How can a nanobody grip a surface where greasy side chains lie among charged ones? This site on the target, a plasmid stabilization system protein from the Bacteroidota/Chlorobiota group, mixes leucine, valine and phenylalanine with acids and lysines across helices and a strand. Covering nonpolar groups is generally favorable, but charges that lose their water need new partners.

Target sequence: MSRKVFLSKTAEKKLDKLFKYLITEWSVKVKTDFVEKLDSSLEIIKKQPEIFPESKKGEGLKKCVITKQTILYYRYNSKRINIVTLFDTRQNPKKLDKEI

Starting nanobody: QWQLVESGGGLVQAGGSLRLSCTASGFDFPLARMGWYRQTAGNEREWVAFIILSTGTEYADSVKGRFTISRDNAKNTVYLQMNSLKPEDTAVYYCAAINRFSSTRVDYWGQGTPVTVSS

All structures here are computed, and each swap's effect is inferred from the predicted interface, not measured. Residues are numbered sequentially along each chain, without an antibody scheme.

At the start, the binder's CDR1 loop lies against target Val5, CDR2 meets the target helix from Glu12 to Lys20, and CDR3 gathers around target Asp39. Each mutant is compared with the parent, the best design so far.

Rank T55Y against the parent: which binds the target more strongly? The parent is predicted to. In CDR2, binder Thr55 hydrogen-bonds to target Asp16 and Lys20, whereas the mutant has no reliable placement. A tyrosine probably holds its hydroxyl too far out to serve those partners.

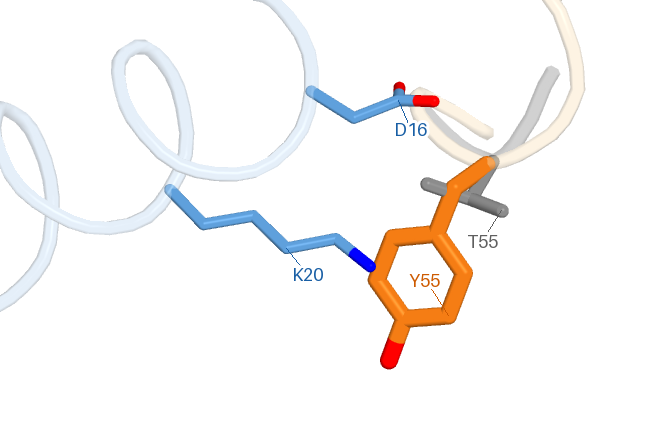
T55Y overlaid on the parent's pose, with the old side chain gray, the new one orange, and target Asp16 and Lys20 blue. In every panel, a dashed line is a polar contact in that particular model; the text follows the consensus of the predictions, so the two can differ.

Is D28Y a stronger or weaker binder than the parent? Much weaker, by prediction. Binder Asp28, in CDR1, touches target Val5, hydrogen-bonds to its backbone and forms a salt bridge with target Lys46. The mutant's pose is uncertain, but lost charge and added bulk could both hurt.

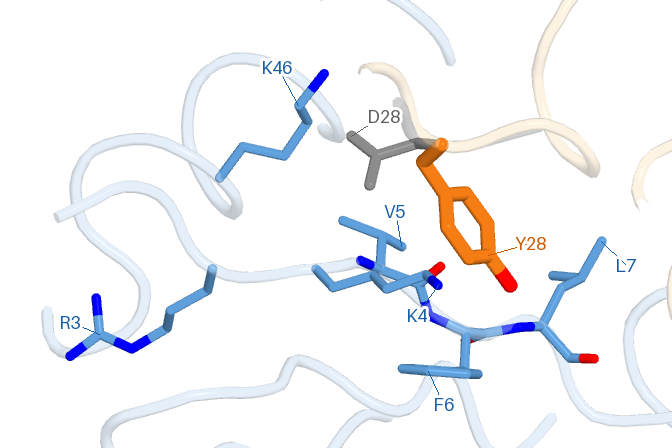
D28Y overlaid on the parent's pose, beside target Arg3 through Leu7 and Lys46.

Assuming F29Q/G56T were built, would it beat the parent at binding? Most likely yes, the prediction says, and it becomes the parent. Binder Phe29 has no stable target contact, while Gln29 grazes target Val5 and Lys46. Binder Gly56 skims target Asp16, while Thr56 brushes target Phe19 and Ile23. CDR1 also resettles: its Asp28 pairs backbone to backbone with target Val5, and its Pro30 replaces Leu31 against that valine. Neither swap can be credited alone.

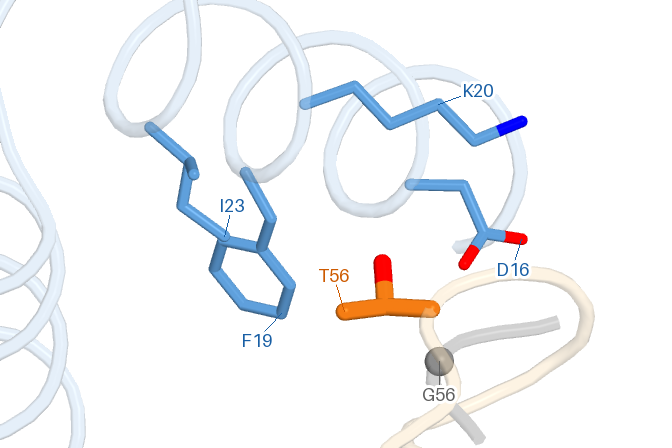
G56T with target Asp16, Phe19, Lys20 and Ile23.

Which binds more strongly, L53R or the parent? The parent, by a wide computed margin. Binder Leu53, in CDR2, rests against target Leu15, Asp16 and Phe19. The mutant finds no convincing pose, plausibly because this largely nonpolar patch suits a long, charged side chain poorly, despite the acid nearby.

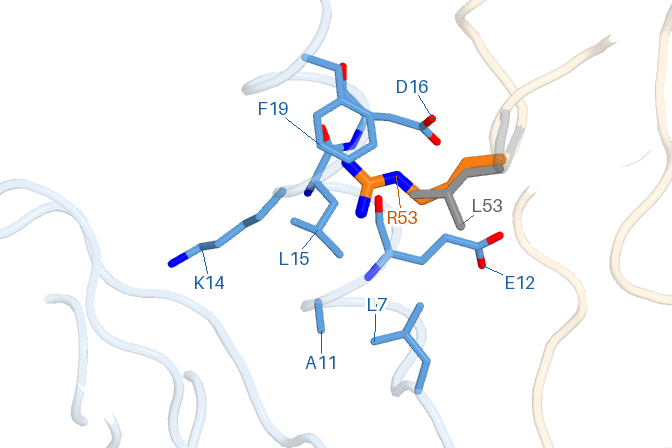
L53R overlaid on the parent's pose, among target residues including Glu12, Leu15, Asp16 and Phe19.

Is T55G/R100H stronger or weaker than the parent? It is predicted to be far weaker, with no dependable pose. In this parent, binder Thr55 only skirts target Asp16 and Lys20, while Arg100 in CDR3 lies against target Asp39 and pairs with target Glu43. Glycine removes a hydroxyl, and histidine is shorter than arginine and mostly neutral, so either swap could be responsible.

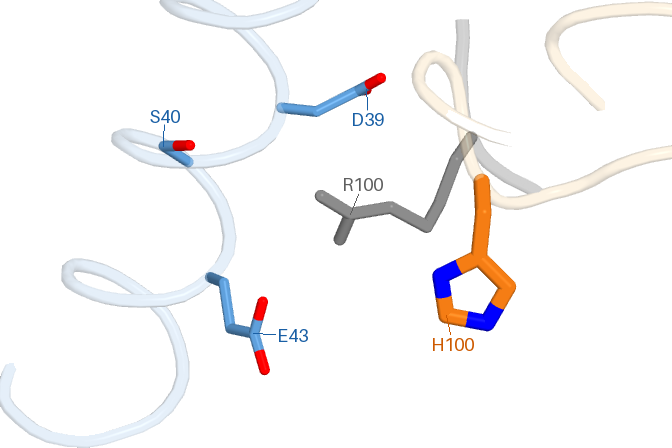
R100H overlaid on the parent's pose, with target Asp39, Ser40 and Glu43.

If T104S were made, would it outbind the parent? It is expected to, and the swap is carried forward. Neither threonine nor serine at this CDR3 position holds a target contact. Elsewhere, binder Gln29 gains packing with target Lys4, binder Pro30 moves from target Val5 to Phe6, and binder Thr56 replaces Leu53 against target Phe19. Any benefit seems indirect, and the contacts do not explain it.

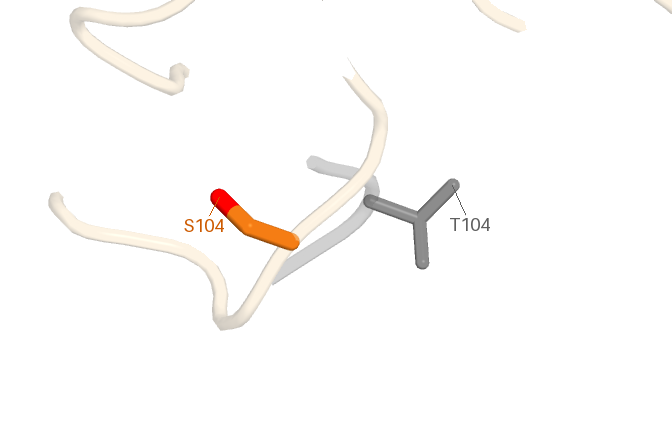
T104S, with no target residue near enough to draw.

Rank I52Q against the parent: which binds more strongly? Neither; they look equivalent as modelled, so the parent stays. Binder Ile52, in CDR2, leans on target Phe19. Glutamine keeps that contact and adds a hydrogen bond to target Lys31, which may only repay the cost of taking polar groups out of water.

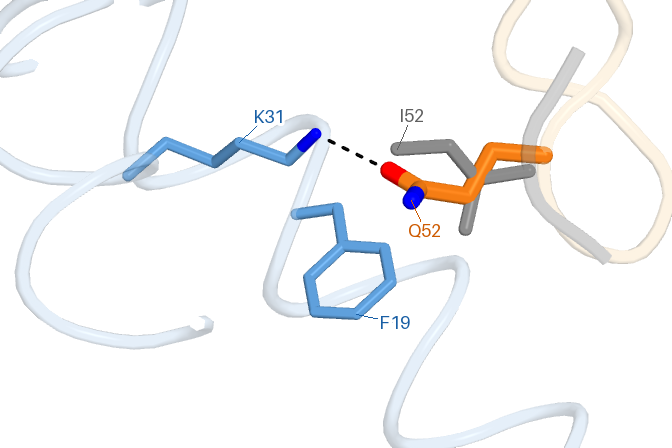
I52Q with target Phe19 and Lys31.

Is D28N/F101A a stronger or weaker binder than the parent? Far weaker in the prediction, with an unresolved pose. Binder Asp28 now forms a salt bridge with target Lys4, and Phe101 in CDR3 nestles among target Leu15, Phe19, Val35, Leu38 and Leu42. Asparagine removes the charge and alanine would leave that hydrophobic pocket largely empty, but the effects cannot be separated.

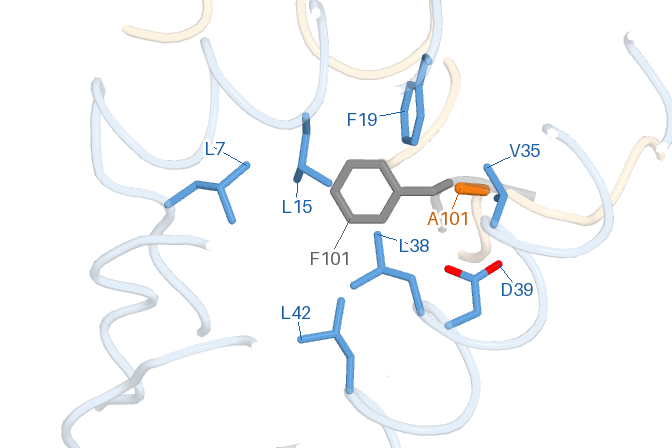
F101A with target Leu7, Leu15, Phe19, Val35, Leu38, Asp39 and Leu42.

Assuming R33Y/S102Y were built, would it beat the parent? Probably not; it is computed to fall far short and cannot be placed reliably. Binder Arg33, in CDR1, sits near the like charge of target Lys31, while Ser102 in CDR3 hydrogen-bonds to target Asp39 through backbone and side chain. Any relief from repulsion may be outweighed by the rings' bulk or the loss of serine's bonding.

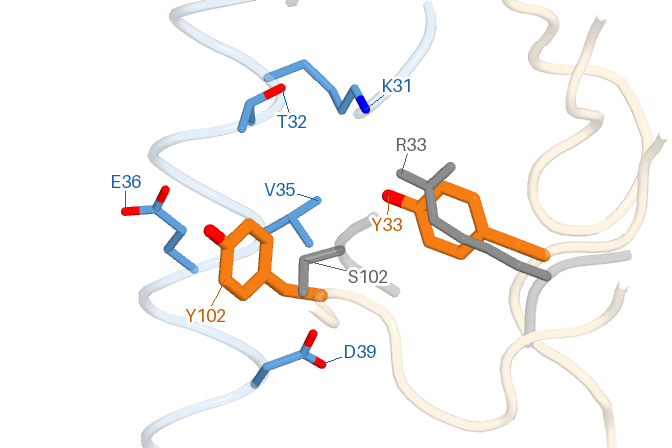
R33Y and S102Y with target Lys31, Thr32, Val35, Glu36 and Asp39.

Between T55Q/F101N and the parent, which binds more strongly? The prediction heavily favors the parent and leaves the mutant's pose in doubt. Binder Thr55 hydrogen-bonds to target Asp16 and Lys20, and glutamine may overshoot them. Asparagine meanwhile offers a small polar amide to the pocket that binder Phe101 fills. Both swaps could contribute.

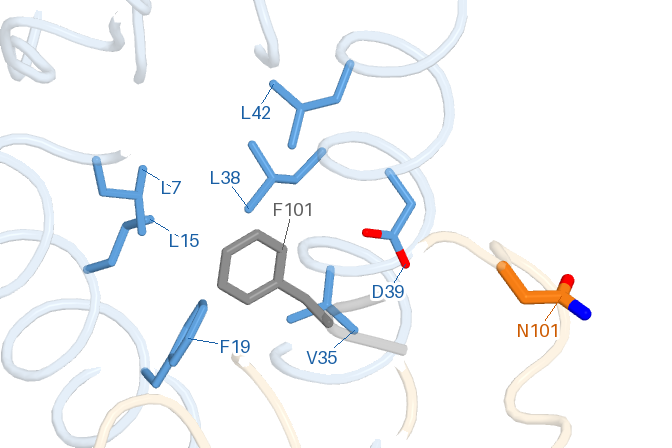
F101N overlaid on the parent's pose, among target residues including Leu15, Phe19, Leu38 and Leu42.

Is T56D stronger or weaker than the parent? Weaker, as modelled. Binder Thr56 lies against target Phe19, and aspartate trades that packing for a salt bridge with target Lys31. The bridge from binder Asp28 to target Lys4 also disappears. The new ion pair apparently does not make up for what is lost.

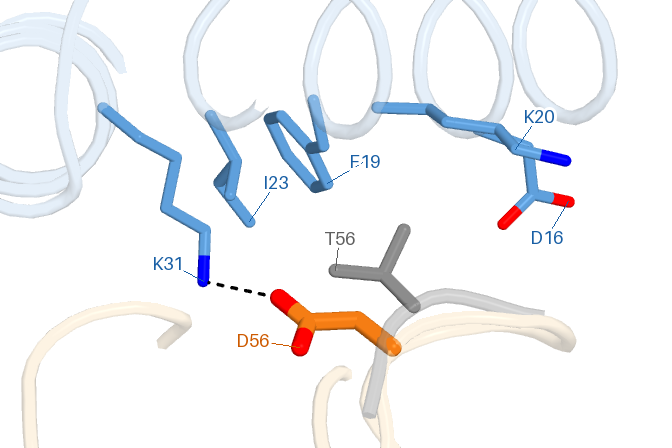
T56D with target Asp16, Phe19, Lys20, Ile23 and Lys31.

Would P30R/F101Y, once built, bind better than the parent? Probably not; it is predicted to trail badly, without a trustworthy pose. Binder Pro30 rests on target Phe6, and arginine would exchange its rigidity for a flexible, charged chain. At binder position 101, tyrosine would bring a hydroxyl into nonpolar surroundings. Either might account for the drop.

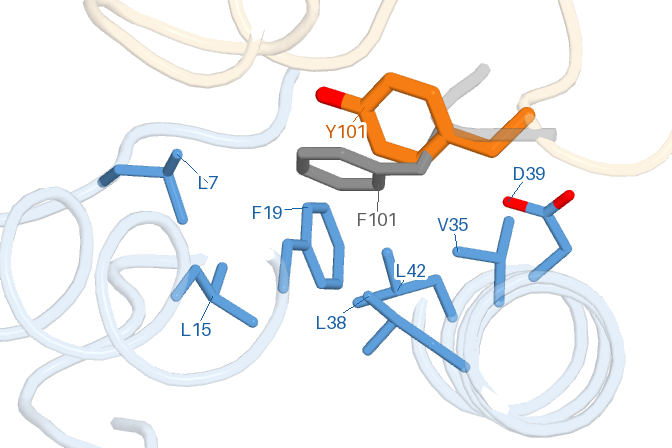
F101Y among target residues including Leu15, Phe19, Val35, Leu38 and Leu42.

Rank F101M against the parent: which holds the target more tightly? The parent, by a large predicted margin. Binder Met101 keeps the backbone hydrogen bond to target Asp39 and still reaches target Phe19 and Leu38, but loses the ring's contacts with target Leu15, Val35 and Leu42. This lone swap suggests that the pocket needs phenylalanine's broad shape as well as its greasiness.

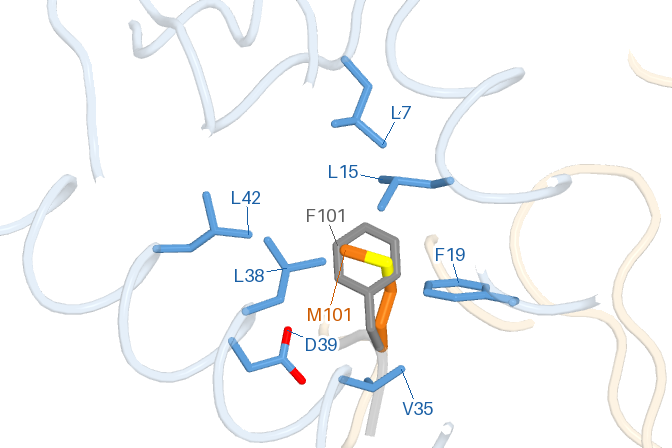
F101M with target Leu7, Leu15, Phe19, Val35, Leu38, Asp39 and Leu42.

Is E58D a stronger or weaker binder than the parent? Much weaker, by computation. Binder Glu58, in CDR2, forms a salt bridge with target Lys31, whereas Asp58 makes no lasting target contact, and CDR1 loses contacts with target Lys4 and Phe6. The charge is unchanged, so the likely problem is reach: aspartate is one methylene shorter.

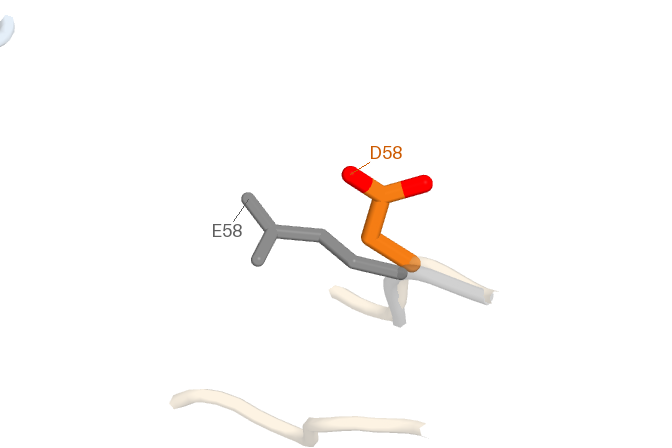
E58D with the parent overlaid on the mutant's pose and no target residue near enough to draw.

Assuming R100N were built, would it beat the parent? Probably not; its expected binding is far weaker. Binder Arg100 and Asn100 both lie against target Asp39, so local contacts do not explain the gap. Losing a positive charge beside an acid may matter, as may the lost hydrogen bond between binder Thr55 and target Lys20.

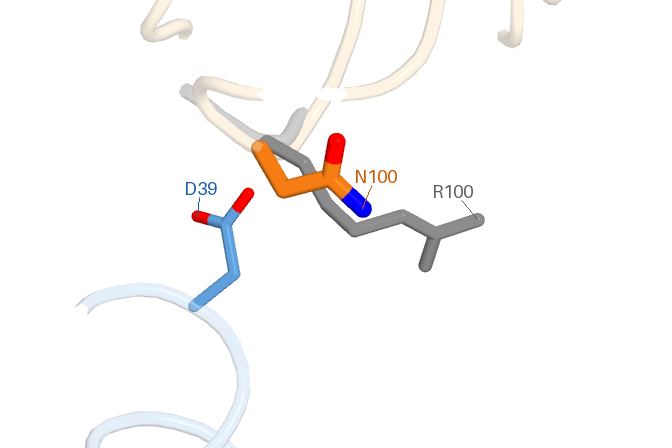
R100N with target Asp39.

Which binds more strongly, A32F or the parent? The mutant appears stronger in the prediction and is kept. Binder Ala32, in CDR1, has no consistent target contact, but Phe32 reaches Val5 and Leu7 on the target's strand. Binder Thr56 also gains a hydrogen bond to target Asp16. The ring probably covers nonpolar surface that a methyl group cannot reach.

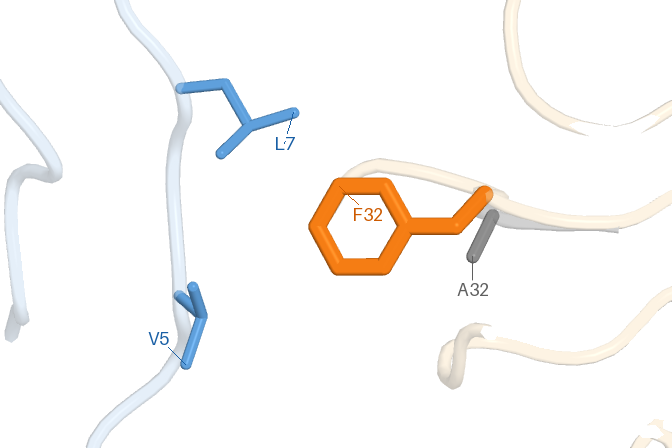
A32F with target Val5 and Leu7.

The best design overall carries F29Q/A32F/G56T/T104S and is predicted to bind far better than the starting nanobody, with a confidently modelled interface.

Final sequence: QWQLVESGGGLVQAGGSLRLSCTASGFDQPLFRMGWYRQTAGNEREWVAFIILSTTTEYADSVKGRFTISRDNAKNTVYLQMNSLKPEDTAVYYCAAINRFSSSRVDYWGQGTPVTVSS

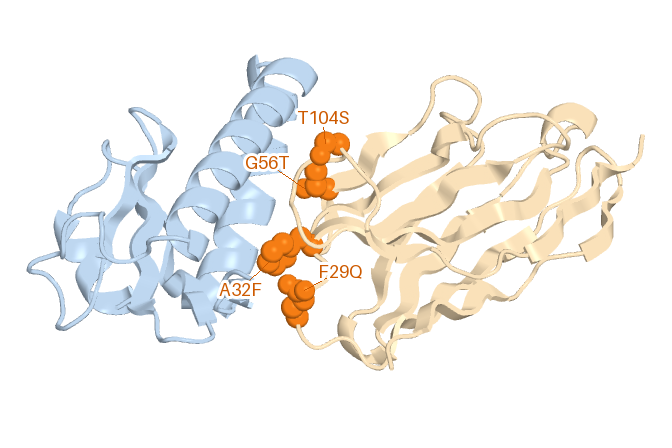
The whole final complex, with the target pale blue, the binder pale orange, and side chains that differ from the start as orange spheres.

Against this target, the predictions favor closely fitted hydrophobic side chains bordered by polar groups of suitable length. The binder's nonpolar contacts center on Phe101 in the pocket between target Leu15, Phe19, Leu38 and Leu42, on Leu53 against the helix, and on Pro30 and Phe32 against the strand. Binder positions 52 and 56 cover target Phe19, and position 52 accepts isoleucine or glutamine.

Around these, the predictions favor small hydroxyl residues at binder positions 54, 55 and 102, facing target Glu12, Asp16 and Asp39 respectively. They also favor the binder's Asp28 near target Lys4, a glutamate at 58 long enough to reach target Lys31, and, for less evident reasons, binder Arg100 and Ser104. They disfavor a charge at binder positions 53 or 56 (arginine and aspartate, respectively), tyrosine at 28 or 55, a shorter acid at 58, and replacing Phe101, even with hydrophobic methionine.